The target is a flavin reductase family protein, and the binder is a nanobody, a single antibody domain with three variable loops, CDR1, CDR2 and CDR3.

Target sequence: MTHNPGNDATDGISPLEFRQTLGRFASGVTIVTAQDGEERRGMTASAFVSVSLTPPLILVSVDKRAHMHALLGQEDVTHFGVNVLSAAQRHLSDHFAGRPGPDEQVPWFMHERVPLIGGTIAQLVCRKHEVIEAGDHTLYLGFVEYSRYTDDDPLLYFRGQYHELG

Starting nanobody: QVQLVESGGGLVQPGGSLRLSCVDSRSDSGLYIMNWYRQAPGKERELVAALNDEGITDYADSVKGRFTISRDNAKNTVYLQMRDLKPEDTAVYYCNLMDSLFLYGLPWGQGTQVTVSS

The predicted pose of the binder on its target:
């Protein structure tokens, strides 16, 4: 089995060890969405956490290099969506991770002024609550103003691979 | 700065072999899921082969047993060894890298053309 390769307390563990260790934490897959002028933008994200019930808070972690980071950093962008993918929607995970197929159609719909993705097993509309810089990512706490869910099965991610319940 | 460069395509007869290469200018290619896609004229781009950071591979059914994905970390190079090529394998082949933890994908390269015809 893989061992801890890092021995220098000032540097922490290596990026490879970090990715492989954290990959053991199975997750769903989300698309973070936001309105960019007249365009709708999305970004695949596995780093989603439920944070609080009162108030109802979630957290998403967004890479500083991503276009979504620049968009969510704008003062007039006050809200964002979180869309939990179904088992049938691996293609959307690939699409918003920068791996789109030709002629892919995203089933966008709007909740008020926030874009969301149809066919997902859950949608959240979040107002930005707090923004925290954390290394090479920024953490966005969102106050959940609206949510919806279905009983469909999730797309799962584990050890660098997509999976389904079963 | 990320730059993916595919090479090794060409014209080959049915039953022939080619080895495609994808060079990643970054020195940390072992941190990514490595993918080969292909796109034939008039068709959607499709995943052909994937190799994750733990050595787990995944192949499209249409190429299983004929294609092999591998990497050489010393050269920051991903390979697609294609054997027993068929006319339906004719396509532009693209490599792509994806962050194995955060699911961030890197931009596509320009691709390399593979043509299988007599």
């Amino acid at each position: 089995m893989t061992h801890n390769p890092g021995n220098d307390a000032t540097d922490g563990i290596s990026p490879l060890e970090f990715r492989q260790t954290l990959g053991r934490f199975a997750s769903g897959v989300t698309i973070v969405t936001a309105q960019d002028g007249e365009e709708r933008r999305g970004m695949t994200a596995s780093a989603f956490v439920s944070v609080s019930l009162t108030p109802p808070l979630i957290l998403v972690s967004v890479d500083k290099r991503a276009h979504m980071h620049a968009l969510l950093g704008q003062e007039d962008v006050t809200h964002f969506g979180v869309n939990v993918l179904s088992a049938a929607q691996r293609h959307l995970s690939d699409h918003f991770a920068g791996r789109p197929g030709p002629d892919e159609q995203v089933p966008w719909f709007m909740h008020e002024r926030v874009p969301l993705i149809g066919g997902t097993i859950a949608q959240l509309v979040c107002r930005k609550h707090e923004v925290i810089e954390a290394g090479d990512h920024t953490l966005y706490l969102g106050f959940v103003e609206y949510s919806r869910y279905t009983d469909d099965d999730p797309l799962l991610y584990f050890r660098g691979q997509y999976h389904e319940l079963g | 700065q990320v730059q993916l460069v595919e090479s090794g395509g060409g014209l080959v007869q049915p039953g022939g072999s080619l080895r495609l290469s994808c060079v990643d200018s970054r020195s940390d290619s072992g941190l990514y899921i490595m993918n080969w896609y292909r796109q034939a004229p008039g068709k959607e781009r499709e995943l052909v082969a994937a190799l994750n950071d733990e050595g787990i591979t995944d192949y499209a059914d249409s190429v299983k047993g004929r294609f092999t994905i591998s990497r050489d970390n010393a050269k920051n190079t991903v390979y697609l060894q294609m054997r027993d090529l068929k006319p339906e394998d004719t396509a532009v082949y693209y490599c792509n890298l994806m962050d194995s933890l955060f699911l961030y994908g890197l931009p596509w390269g320009q691709g390399t053309q593979v043509t299988v015809s007599s």

Residues are numbered sequentially along each chain, not by an antibody scheme, and substitutions are always in the nanobody. The target's site includes a helix carrying L16, F18, R19, Q20 and R24, strand residues such as T44, H137, Y157 and Q161, and loops bearing R65, R99 and R159. All structures and effects on binding described here come from computer prediction, with no laboratory test behind them. Each mutant is compared with the parent sequence, the best design up to that point.

The first mutant combines D53S in CDR2 with F102M in CDR3. D53 makes a backbone hydrogen bond to target Q20, and F102 rests against target H137. The pair is predicted to be harmful, and the mutant has no reliable placement on the target. Losing a flat ring beside the histidine could matter, but the two effects cannot be separated.

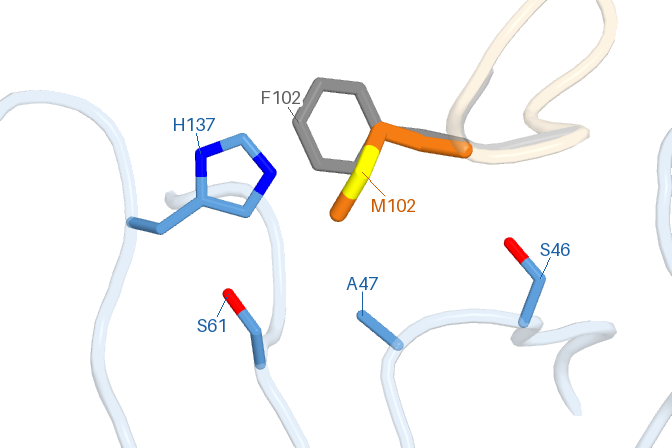
F102M near target S46, A47 and H137, with the old side chain gray, the new one orange and target residues blue. Dashes in these pictures mark polar contacts in a single prediction; only those that persist from model to model count as bonds in the text.

Next come L101I and G105T in CDR3. L101 nestles against target F18, R19 and L22, while G105 forms a backbone hydrogen bond with target A97. The calculation rates this mutant neutral, so the parent sequence stays. Isoleucine keeps the leucine's contacts and threonine still bonds to the A97 backbone, which suggests an even exchange.

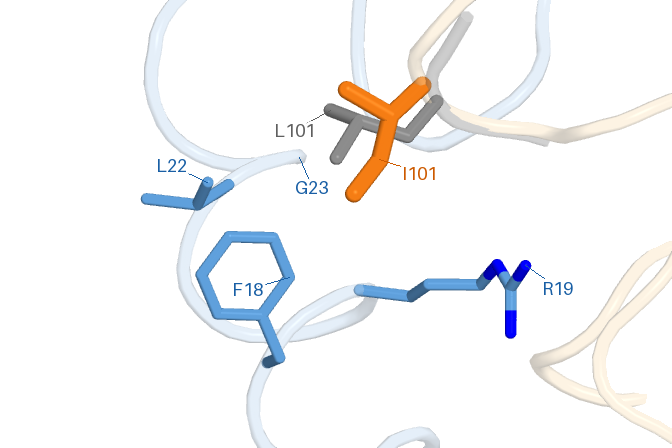
L101I beside target F18, R19 and L22.

N52D, I56F and Y104F follow. In CDR2, N52 hydrogen-bonds to the backbone of target R159 and I56 leans on target Q161; in CDR3, Y104 grazes target A97. Predicted affinity is essentially unchanged, and the substitutions are not kept. The R159 bond and the Q161 packing disappear, while F104 settles against target D63, R65 and A66. Gains and losses may cancel.

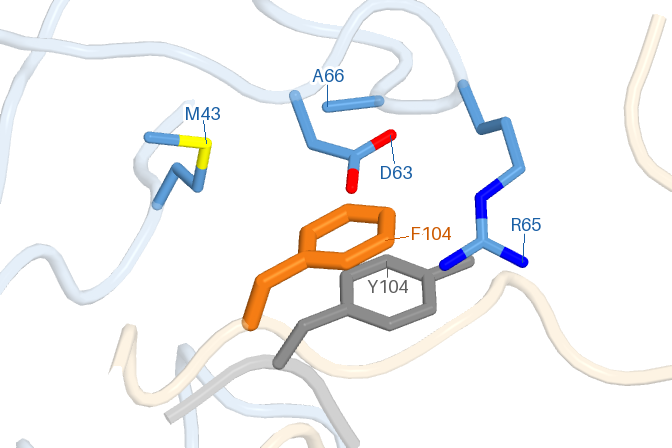
Y104F with target D63, R65 and A66.

Another mutant pairs D58F, at a CDR2 residue that only brushes target R90, with S100V, at a CDR3 residue whose backbone bonds to target Y157. It is predicted to bind more weakly. With no dependable model of the complex, the cause is unclear, though branched valine may fit this part of the loop poorly.

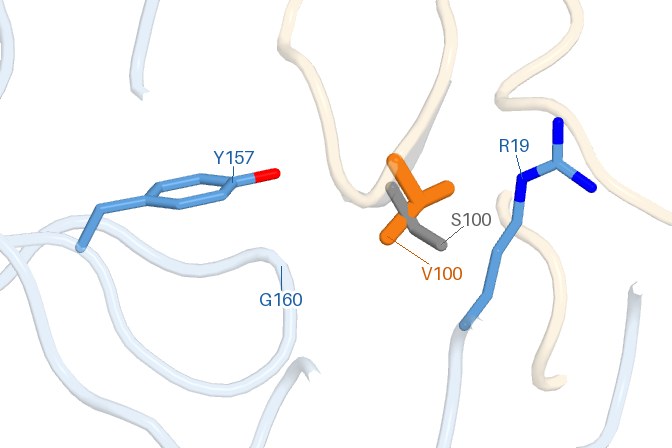
S100V near target R19, Y157 and G160.

R26T, I33N, I56V and L101W span all three loops. R26 lies near the like-charged target R65, I33 contacts target G160, I56 meets target Q161, and L101 sits against target F18, R19 and L22. The set is predicted to be deleterious, and its docking is uncertain. Tryptophan may be too large for a spot that accepts leucine or isoleucine, although any of the other changes could contribute.

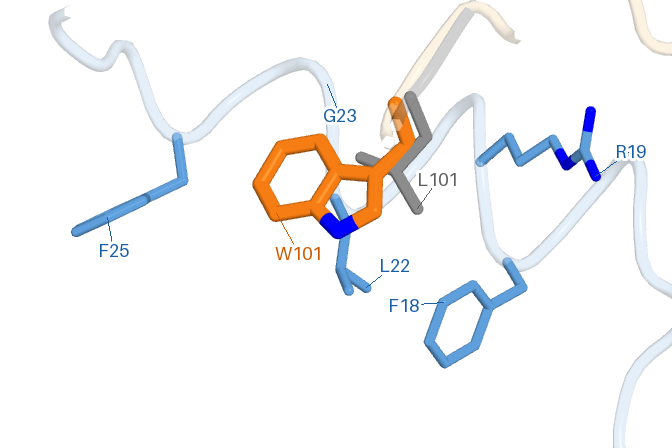
L101W among target F18, R19, L22 and F25.

The next mutant carries E54D in CDR2 and M98F, F102Y and L103F in CDR3. E54 forms salt bridges with target R24 and R159. M98 touches target R99, F102 touches target H137, and L103 lies against target V29, T44, S46 and Y157. This combination is favored by the calculation and becomes the parent sequence. D54 keeps the salt bridges and Y102 keeps the histidine contact. F98 and F103 both reach target A97, and F103 adds target A45 while leaving V29. The broader aromatic surfaces plausibly outweigh the backbone hydrogen bonds lost at nanobody L101 and G105, but no single substitution can be credited.

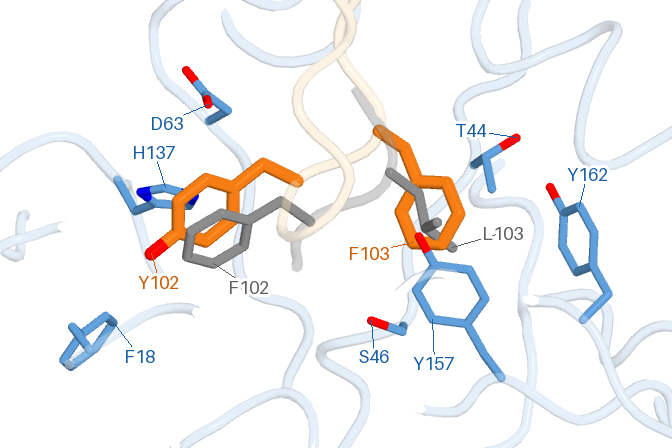
L103F and F102Y with target T44, S46, H137 and Y157.

On this parent, G30D, Y32H, N52P and S100A are tried together. CDR1 residue G30 skims target L16, and Y32 skims target R19 and R65. N52 bonds to the backbone of target R159, and S100 to target Y157. Predicted affinity is lower. D30 gains a salt bridge with R19 and A100 keeps the Y157 bond, but CDR2 loses hold of target R159's backbone, Q20 and most of its Q161 contact. Proline may distort that loop, though the contacts alone do not settle the cause.

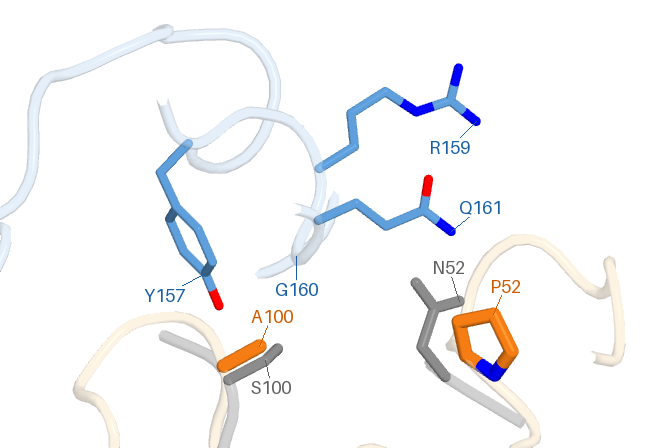
S100A and N52P near target Y157, R159 and Q161.

I56S and L106G now accompany two reversions, Y102F and F103L. I56 contacts target R159 and Q161, Y102 meets target H137, F103 covers target T44, A45, S46, A97 and Y157, and L106 has no lasting partner. The calculation disfavors this mutant. The nanobody shifts on the target, S56 makes no stable contact, and L103 loses A45, S46 and A97 while reaching target V29 and Y162. Smaller side chains probably seat it less well, despite new contacts with target R65.

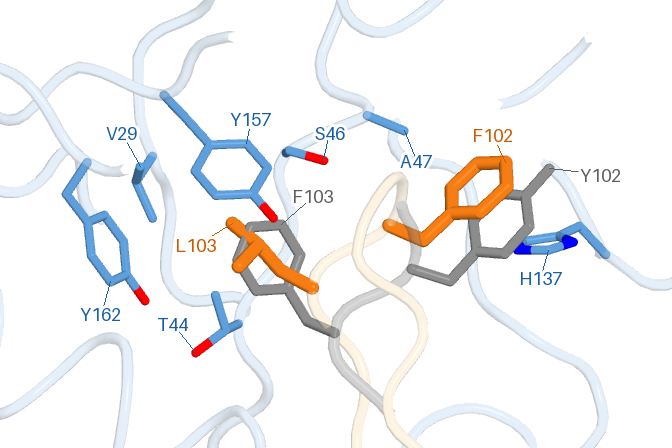
F103L and Y102F with target V29, T44, H137 and Y157.

Y32E, N35W and D99E make up the next mutant. Y32 lightly contacts target R19 and R65, N35 hydrogen-bonds to target R99, and nanobody D99 forms salt bridges with both R19 and R65. The result is predicted to be harmful. Both glutamates pair with R19, the bridge to R65 is gone, and W35 trades a hydrogen bond for packing. Extra negative charge at R19 may be a poor replacement for an aspartate that reaches both arginines.

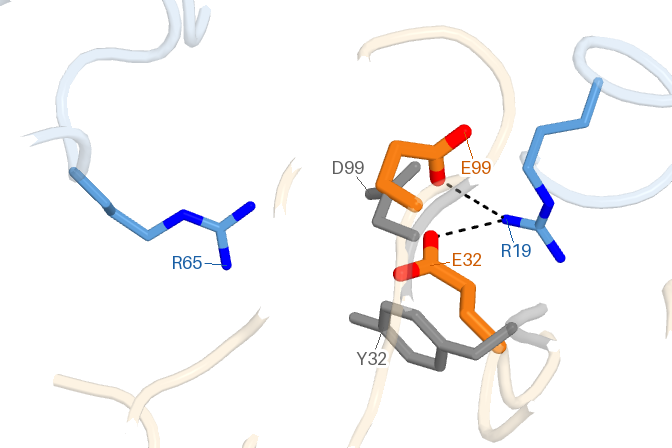
D99E and Y32E with target R19 and R65.

N52L, D54K, F98H and Y104I come next. N52 bonds to the backbone of target R159, D54 pairs with target R24 and R159, F98 lies on target A97 and R99, and Y104 lies along target R65. This mutant is predicted to bind much more weakly, and no convincing complex emerges. Lysine where an acid met two arginines is an obvious suspect, since attraction would turn to repulsion, but the lost aromatic packing may also count.

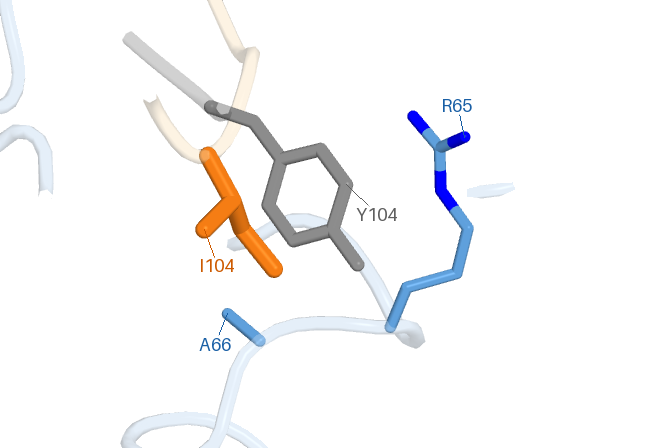
Y104I beside target R65 and A66.

F98Y and D99W alter neighbors in CDR3, the first contacting target A97 and R99, the second bridging target R19 and R65. They are strongly disfavored by the calculation, which cannot place the mutant with any certainty. Tryptophan removes the negative charge and adds considerable bulk, so it seems a likelier cause than the tyrosine's added hydroxyl.

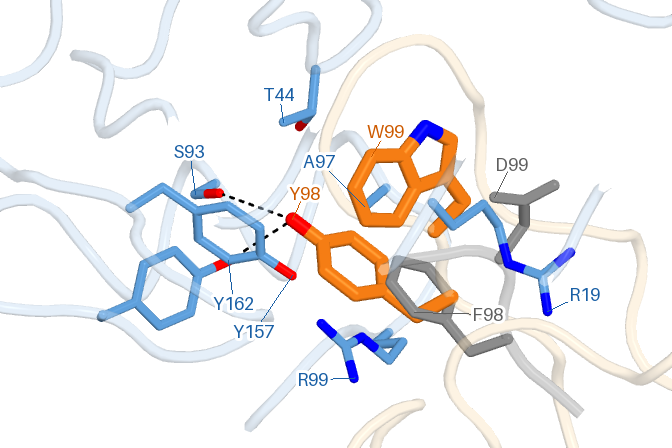
D99W and F98Y with target R19, A97, R99 and Y157.

L31G, D54E and S100P each change a different loop. L31 rests on target P15, L16 and R19, D54 pairs with target R24 and R159, and the S100 backbone bonds to target Y157. Together they are predicted to be beneficial, and all pass into the parent sequence. E54 keeps the salt bridges and nanobody P100 keeps the Y157 bond. G31 makes little contact, but the backbones of D28 and G30 now bond to R19, and Y32 presses against it. Glycine may let CDR1 close around this arginine, and proline may stiffen CDR3. The gain comes despite lost CDR2 contacts with target Q20, Q161 and the R159 backbone, so those appear dispensable.

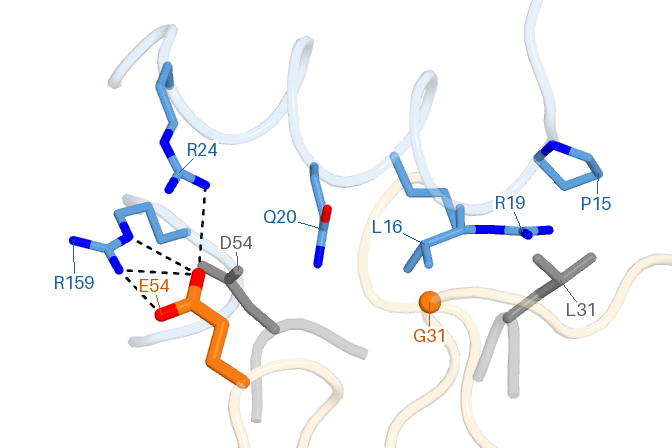
L31G and D54E with target L16, R19, R24 and R159.

D28R, G31I and Y32Q all fall in CDR1. The D28 backbone bonds to target R19, G31 grazes target L16 and R19, and Y32 lies on R19 while hydrogen-bonding to target R65. Predicted affinity is far lower. R28 puts positive charge near R65, and although Q32 still touches R19, both position 32 and nanobody D99 lose their links to R65. Repulsion and a disturbed loop are plausible causes.

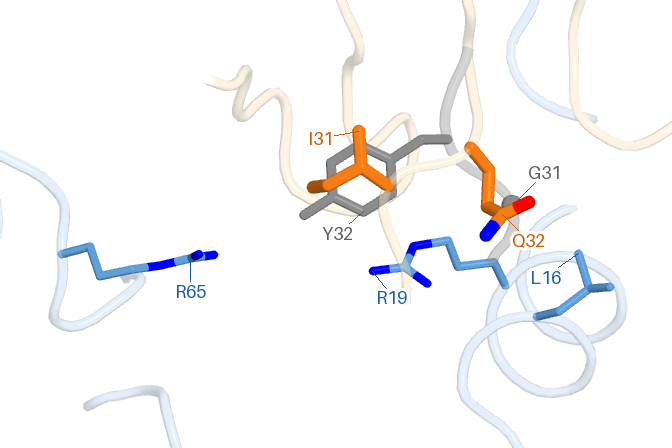
Y32Q and G31I with target L16, R19 and R65.

D28G, Y32K, G105K and L106R follow. D28 and Y32 engage target R19, with Y32 also bonding to target R65, while G105 and L106 make glancing contact with target A97 and R65, respectively. The set is predicted to be severely deleterious. K32 sits close to both arginines, and nanobody D99 again loses its bridge to R65. K105 reaches target G98, but R106 finds no regular partner. The added positive charge probably suits this arginine-rich surface badly.

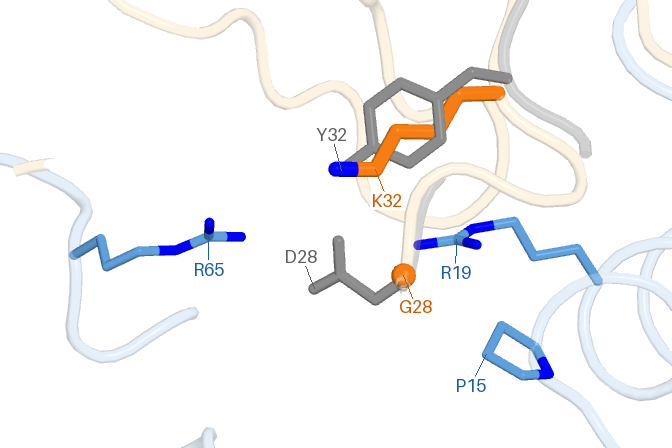
Y32K and D28G near target P15, R19 and R65.

Another mutant combines D53Y, D99W, Y102M and F103S. D53 bonds to target Q20, D99 bridges target R19 and R65, Y102 contacts target H137, and F103 covers target T44, A45, A97 and Y157. The calculation finds this very harmful and yields no trustworthy binding arrangement. Removing the bridging acid and two aromatic rings likely strips away much of CDR3's grip.

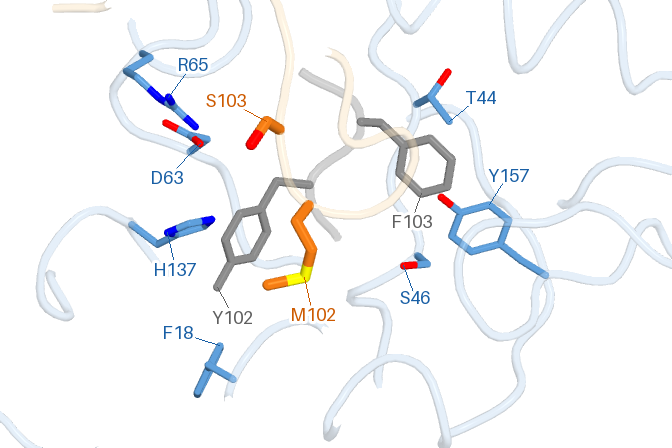
F103S and Y102M, laid onto the parent's pose, near target T44, H137 and Y157.

I56W and G105T replace residues that only brush target Q161 and A97, respectively. This mutant is predicted to bind more tightly, and both substitutions are kept. W56 lies against Q161, while T105 touches target G98 and hydrogen-bonds to the backbones of A97 and G98. Each seems to fill out a weak contact. G105T appeared earlier in a neutral mutant, so its value may depend on its surroundings, or the tryptophan may supply the gain.

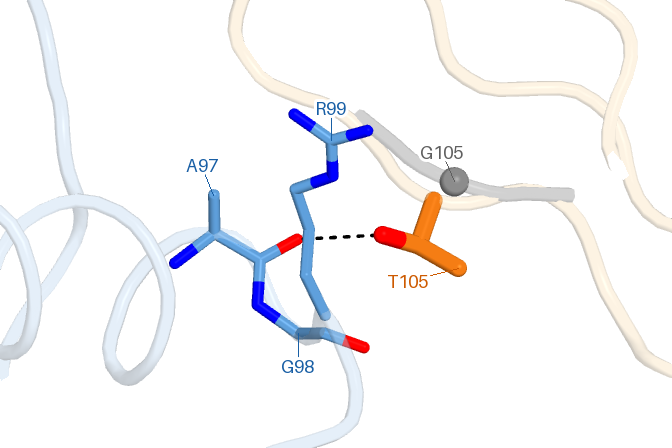
G105T beside target A97, G98 and R99.

This last mutant is the best overall. It carries L31G, I56W, M98F, S100P, F102Y, L103F and G105T, with position 54 back at glutamate. It is predicted to bind far more tightly than the starting nanobody, and its interface is modelled with confidence.

Final nanobody: QVQLVESGGGLVQPGGSLRLSCVDSRSDSGGYIMNWYRQAPGKERELVAALNDEGWTDYADSVKGRFTISRDNAKNTVYLQMRDLKPEDTAVYYCNLFDPLYFYTLPWGQGTQVTVSS

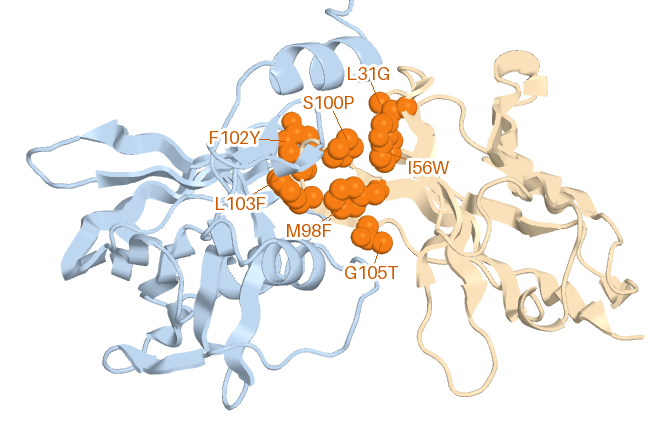
The final complex, with the target pale blue, the nanobody pale orange and side chains that differ from the start as orange spheres.

For this target, the predictions favor well-placed acids surrounded by aromatic packing, though each preference is inferred from grouped substitutions. Nanobody position 54 suits glutamate or aspartate against target R24 and R159, and position 99 suits aspartate bridging target R19 and R65. In CDR3, the calculations favor F98 on target A97 and R99, leucine or isoleucine at 101 against target F18 and R19, and aromatic rings at 102, 103 and 104 against target H137, the T44 to S46 stretch and R65, respectively. Proline at 100 preserves the backbone bond to target Y157, and threonine at 105 bonds to the target's A97 and G98 backbone. Elsewhere they favor G31 and Y32 around target R19, and W56 on target Q161. They argue against positive charge at 28, 32 or 54, tryptophan at 99 or 101, and smaller side chains at 102 or 103. Simply adding acids near target R19 brings no predicted gain in the mutants tried, so placement appears to matter as much as charge.